User: Which surface of this betaproteobacterial PAAR domain-containing protein does the nanobody cover?

Target: MAQRPVIRKGDTTSHGGVVVTGDETVVIFGQPMARVGDQVTCPRCNGTHVIVEGIETTGSDRKTALEGMKTSCGATLIASQRFYQLG

Starting nanobody: QVQLQESGGGLVQAGGSLRLSCAASGGTSSLYIMGWFRQAPGKEREFVAASTWNGIVEYYADSVRGRFTISRDNAKNTVYLEMNSLKPEDTAVYYCAADRRDGLGARRSSWYSFWGQGTQVTVSS

Co-folded model of the target and the binder:
Amino acid sequence: MAQRPVIRKGDTTSHGGVVVTGDETVVIFGQPMARVGDQVTCPRCNGTHVIVEGIETTGSDRKTALEGMKTSCGATLIASQRFYQLG
Amino acid sequence: QVQLQESGGGLVQAGGSLRLSCAASGGTSSLYIMGWFRQAPGKEREFVAASTWNGIVEYYADSVRGRFTISRDNAKNTVYLEMNSLKPEDTAVYYCAADRRDGLGARRSSWYSFWGQGTQVTVSS
Repeated sequence: MAQRPVIRKGDTTSHGGVVVTGDETVVIFGQPMARVGDQVTCPRCNGTHVIVEGIETTGSDRKTALEGMKTSCGATLIASQRFYQLG
Repeated sequence: QVQLQESGGGLVQAGGSLRLSCAASGGTSSLYIMGWFRQAPGKEREFVAASTWNGIVEYYADSVRGRFTISRDNAKNTVYLEMNSLKPEDTAVYYCAADRRDGLGARRSSWYSFWGQGTQVTVSS
């Protein structure tokens, strides 16, 4: 399986949104790792949005979000770092 | 054979700071993860923090996030734990640990193959 960069708080979406929460106990290059259920803004879509896809890891209590995964409004996540990848 | 040596423990007033160090020697080129656990009297050993060899990923226990910072100097084969805003509840023997496998089990003591002897940290109220 191809590895993909891990998403962090502060990363953007294909709709121009921003991931605004993350797991403060797992820090990647100074930013909290993003998980399923973390909050995402969206300038195109009304309402509250969250990350809905992830992979199982042993480092967190929720699934870890990777680049290309989806938010609840259908946006895709875009990573700002490419050194730490999972798959 | 990998050996881990902790230093920097001691007595400190609540609200104070300490920096723990753990130097690794003996076959260290393949260590992937290094970290810290602690054990207070009458309690189970608990995870504190861990760092991957490249320093990119840092793991923290919820009880220490925002107060403790882990860092790593691979040139010296040393991991550090900067402890700020110390509380009496942080009083424990702090153990350095390391392993060659990836960091998937970083929070579990059973993941780590190599351990130091421990250093006492005492936070007075």

Reply: It covers a short hydrophobic strand, target V26 to I28, and nearby loops. Binder I56, E58 and Y60, in and just after CDR2, form backbone hydrogen bonds with target F29, V27 and T25 respectively, while CDR3 reaches target T58 and G59. Numbering runs sequentially along each chain, without an antibody scheme. Every structure, gain, loss and unchanged result here is computed rather than measured. Each round makes substitutions in the template, the best binder so far.

User: What would you anticipate from V to K at position 57?

Reply: A large decline in predicted binding. Binder V57 in CDR2 rests against target I28 and Y84, and with lysine no reliable binding arrangement emerges. This hydrophobic patch probably cannot accommodate a long, charged side chain.

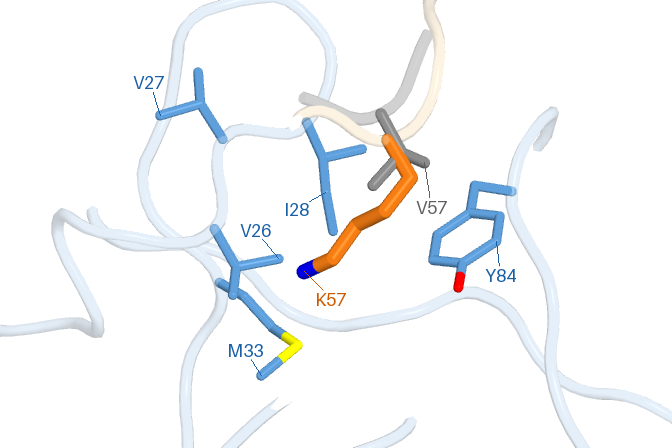
V to K at position 57, overlaid on the template's pose near target I28 and Y84, with the old side chain gray, the new orange and target residues blue. The close-ups each come from a single predicted structure, whose polar contacts are dashed; the description keeps to bonds found in a majority of the models.

User: Do R to D at position 107 and S to A at position 113 tighten the hold?

Reply: Seemingly not; the predicted grip loosens. Binder R107 in CDR3 hydrogen-bonds to target T25 and the backbone of G59, while binder S113 has no steady contact. The variant cannot be placed confidently. Aspartate lacks arginine's reach and hydrogen-bond donors, though either substitution could contribute.

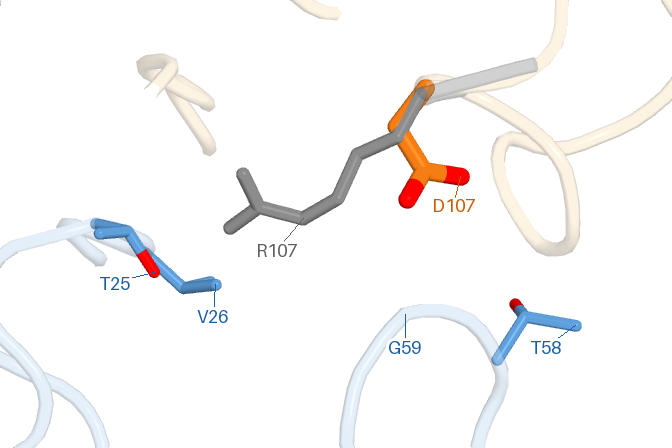
R to D at position 107, near target T25 and G59.

User: Would R to M at position 107 disrupt binding?

Reply: Yes, predicted binding weakens, and the pose becomes uncertain. Methionine is long, but its side chain cannot donate hydrogen bonds either, suggesting that arginine's bonds to the target matter.

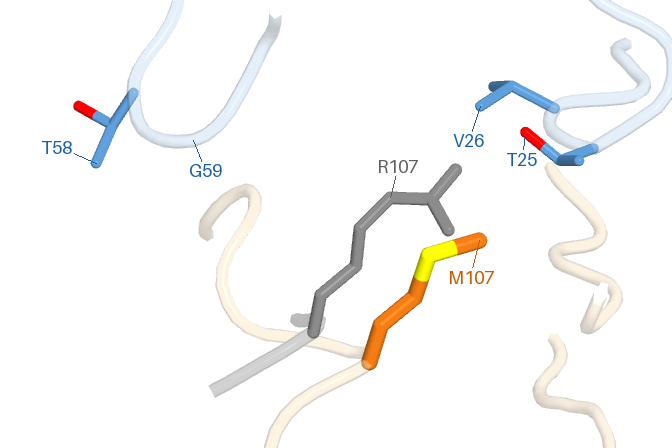
R to M at position 107, near target T25 and G59.

User: Is binding preserved, improved or reduced following N to D at position 54?

Reply: Preserved, by prediction. Neither residue at this CDR2 position steadily touches the target, which may be why the added charge is tolerated. The template stays unchanged.

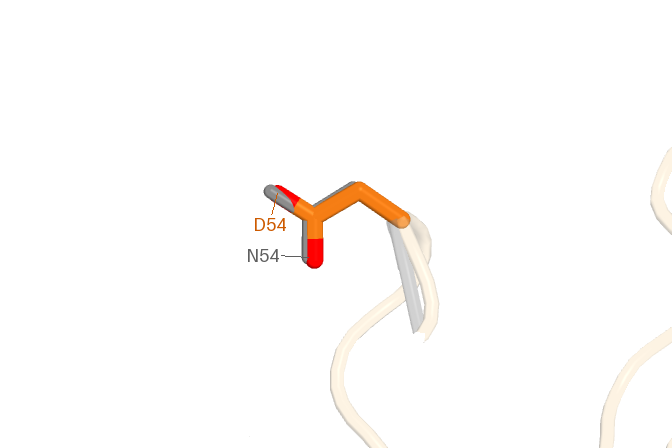
N to D at position 54, with no target residue close enough to draw.

User: After I to V at position 56 and V to I at position 57, how well does it bind?

Reply: Less well than before, the prediction suggests. Binder I56 lies against target F29, beside the patch that binder V57 covers, and the variant finds no dependable pose. Both side chains stay hydrophobic, so shape probably matters at one position or both.

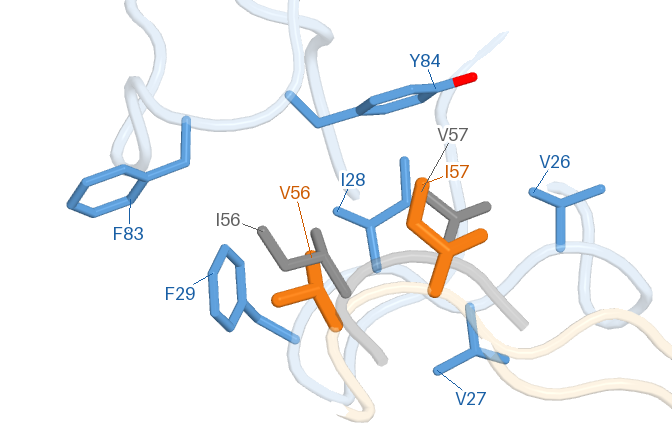
I to V at position 56 and V to I at position 57, near target I28, F29 and Y84.

User: Is Y to N at position 32, with V to I at position 57, neutral?

Reply: No, it is predicted to be detrimental. Binder Y32 in CDR1 has no lasting target contact, and the variant's placement is unclear. Isoleucine might crowd target I28 and Y84, or losing the tyrosine might unsettle the binder's loops.

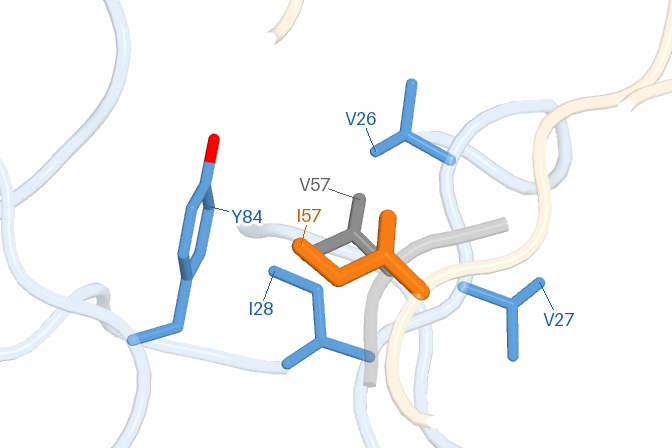
V to I at position 57, near target I28 and Y84.

User: What would you expect from W to H at position 53?

Reply: An improvement in predicted binding, making this the new template. Neither tryptophan nor the smaller, more polar histidine steadily touches the target from this CDR2 position, so the contacts do not explain the gain.

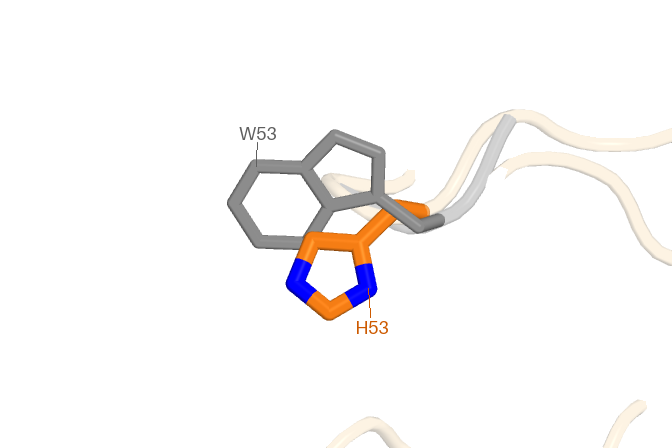
W to H at position 53, with no target residue close enough to draw.

User: Does the variant with Y to G at position 59 and R to E at position 108 hold on more tightly?

Reply: Seemingly not; its modelled grip loosens greatly. Binder Y59 in CDR2 covers target V26, whereas binder R108 in CDR3 only grazes target T58. No convincing pose remains. Losing the aromatic ring is a plausible cause, but the charge reversal could also contribute.

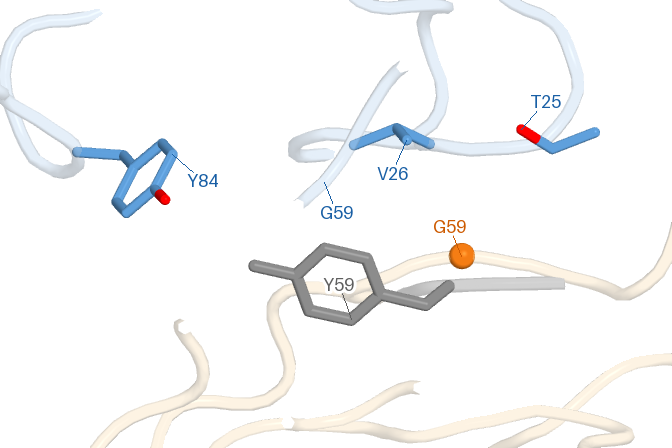
Y to G at position 59, overlaid on the template's pose near target V26 and G59.

User: Would E to D at position 58 and G to F at position 105 disrupt binding?

Reply: No, they enhance predicted binding, and both join the template. Binder D58, shorter but still acidic, keeps the backbone hydrogen bond with target V27. In CDR3, G105 brushes target T58, while F105 has no steady contact in this variant. The contacts neither explain the gain nor single out a substitution.

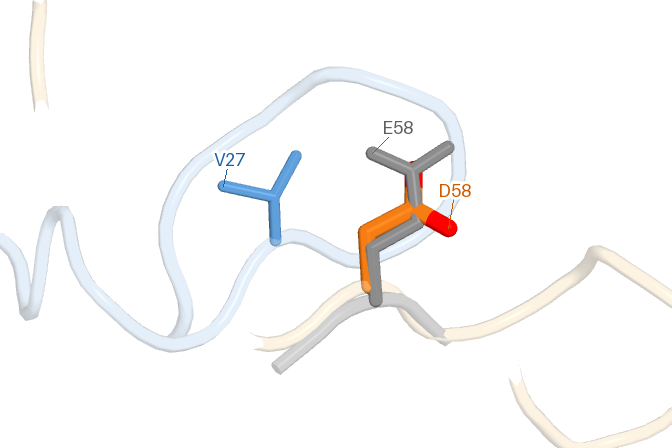
E to D at position 58, beside target V27.

User: Following I to A at position 56, is binding preserved, improved or reduced?

Reply: Reduced, according to the prediction. Alanine keeps both the backbone hydrogen bond and the packing with target F29, but its lone methyl group presumably covers less of the ring.

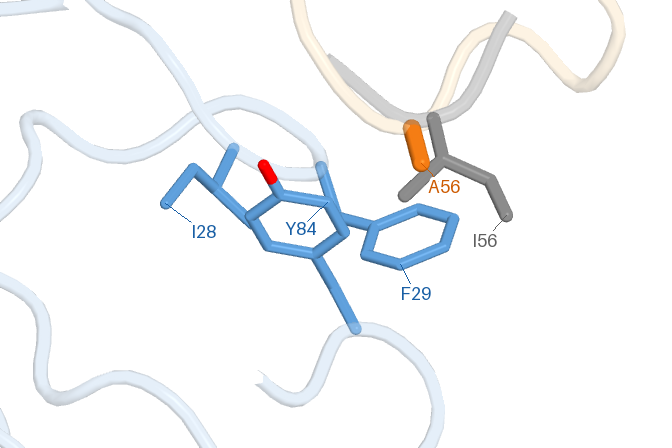
I to A at position 56, near target I28, F29 and Y84.

User: How well does it bind after A to S at position 106?

Reply: Far less well, as modelled. Binder A106 has no steady target contact, yet the serine variant lacks a trustworthy pose. The hydroxyl might alter the shape of CDR3, but the contacts offer no explanation.

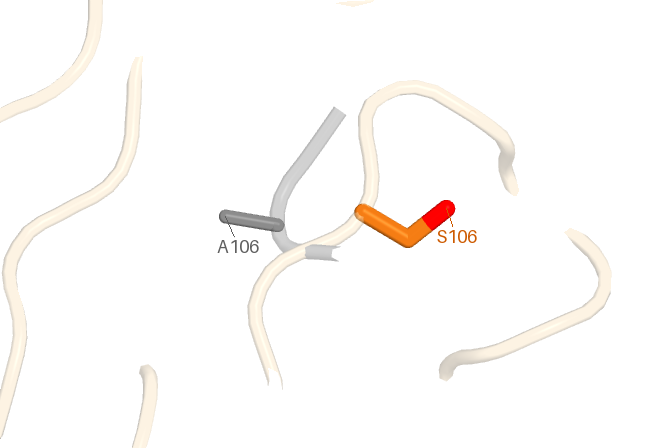
A to S at position 106, overlaid on the template's pose, with no target residue close enough to draw.

User: Is Y to D at position 59 a neutral change?

Reply: No, its predicted effect is severely detrimental. The ring lying against target V26 gives way to a short, charged group, and the binder's placement becomes uncertain. Together with the glycine variant, this suggests that the site needs a broad nonpolar surface.

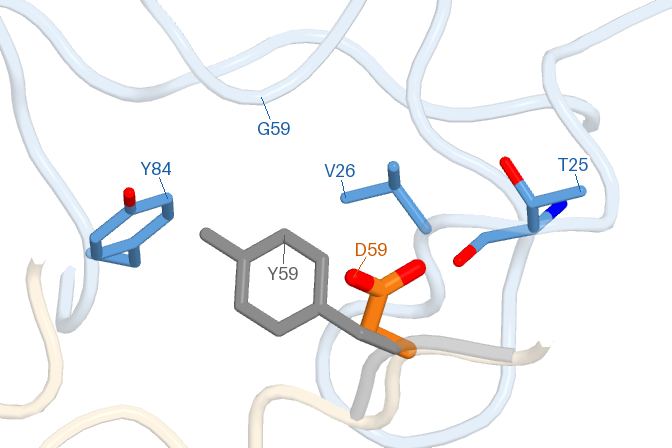
Y to D at position 59, overlaid on the template's pose near target V26 and G59.

User: What would you anticipate from L to Q at position 104 with S to H at position 110?

Reply: Improved predicted binding, so both CDR3 substitutions enter the template. Binder L104 only skims target T58 at this stage, while Q104 lightly touches target T57, T58, G59, Y84 and L86. Binder position 110 has no steady contact before or after. Glutamine may suit this partly polar surface, though its contribution is not isolated.

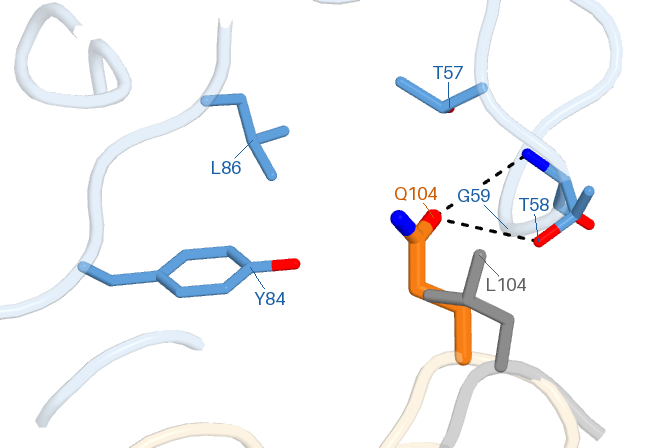
L to Q at position 104, near target T57, T58, G59, Y84 and L86.

User: Do H to W at position 53 and I to V at position 56 give a tighter hold?

Reply: Seemingly not; the computed grip is much looser. In the current template, binder H53 rests against target Y84, a contact that tryptophan loses. Binder V56 keeps its bond and packing with target F29 and also reaches Y84, but binder V57 loses target I28. The pair may shift how CDR2 sits.

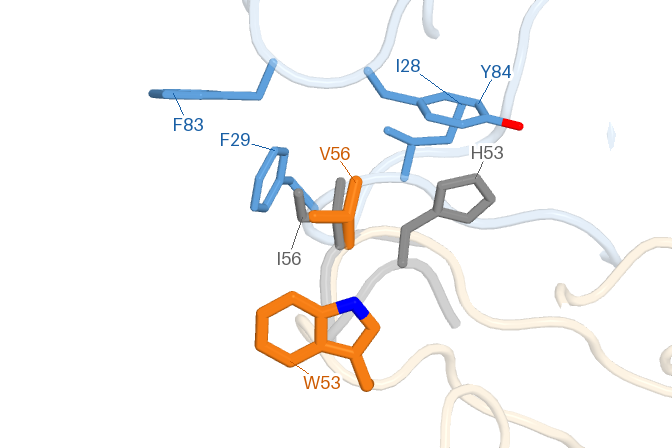
H to W at position 53 and I to V at position 56, near target I28, F29 and Y84.

User: Would H to Y at position 53 with I to L at position 56 disrupt binding?

Reply: Yes, predicted binding falls sharply. Binder L56 preserves the interactions with target F29, but binder Y53 loses the contact with target Y84, and framework R65 comes away from target T25. The larger ring may fit poorly, although leucine's different branching could matter too.

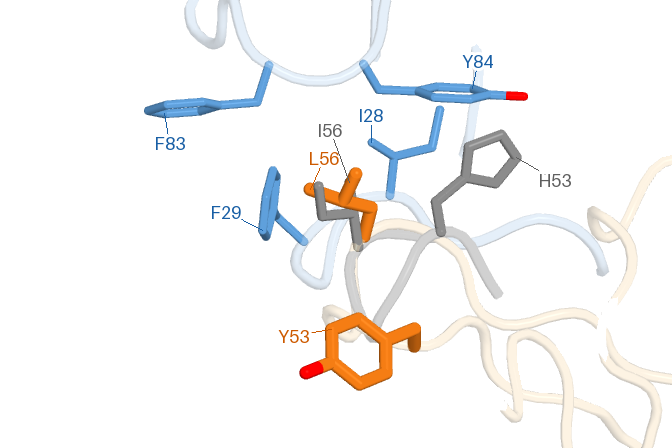
H to Y at position 53 and I to L at position 56, near target F29 and Y84.

User: Is binding preserved, improved or reduced by H to W at position 53 with V to I at position 57?

Reply: Greatly reduced, by prediction. Binder I57 still meets target I28 and Y84, while binder W53 again misses target Y84. This fits a preference for histidine, but isoleucine at position 57 also appears in earlier declines and may share the blame.

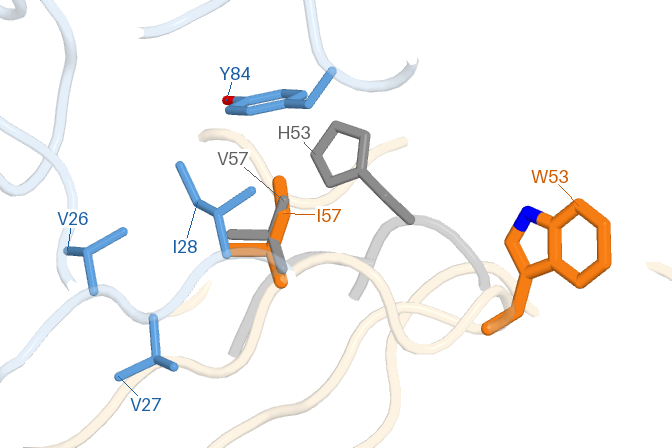
H to W at position 53 and V to I at position 57, near target I28 and Y84.

User: Which design comes out best overall?

Reply: The template carrying W to H at position 53, E to D at position 58, L to Q at position 104, G to F at position 105 and S to H at position 110. Its predicted binding is far better than the starting nanobody's, and its interface is modelled with confidence.

Final nanobody: QVQLQESGGGLVQAGGSLRLSCAASGGTSSLYIMGWFRQAPGKEREFVAASTHNGIVDYYADSVRGRFTISRDNAKNTVYLEMNSLKPEDTAVYYCAADRRDGQFARRSHWYSFWGQGTQVTVSS

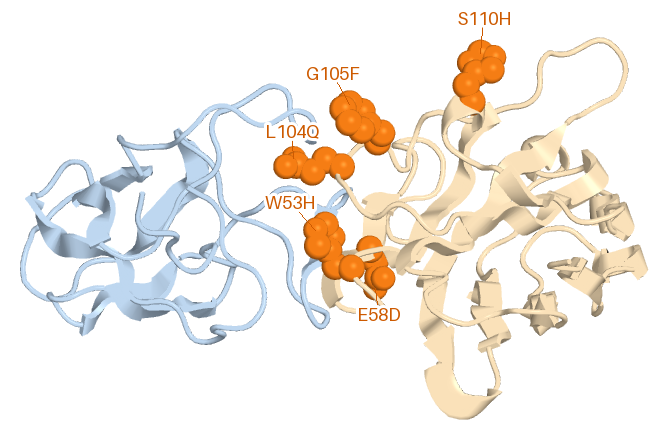
The whole final complex, with the target pale blue, the binder pale orange and side chains that differ from the start as orange spheres.

User: What does this target want from a binder?

Reply: The predictions favor backbone pairing from binder positions 56, 58 and 60 to target F29, V27 and T25, supported by well-fitted nonpolar side chains. That means isoleucine at 56 against target F29, valine at 57 against target I28 and Y84, and tyrosine at 59 against target V26 and G59. They also favor a compact histidine at 53 beside target Y84, and arginine at 107 hydrogen-bonding to target T25.

Framework Y60 and R65 add packing around target T25, though neither is varied. Binder D58 with F105, and Q104 with H110, are supported only as pairs, with F105 resting on target T58 in the final complex.

The predictions disfavor lysine at 57, aspartate at 59, trimming 56 to alanine, larger rings at 53 and removing the hydrogen-bond donors at 107. They also favor keeping alanine over serine at 106, so even a small substitution without a direct target contact deserves caution.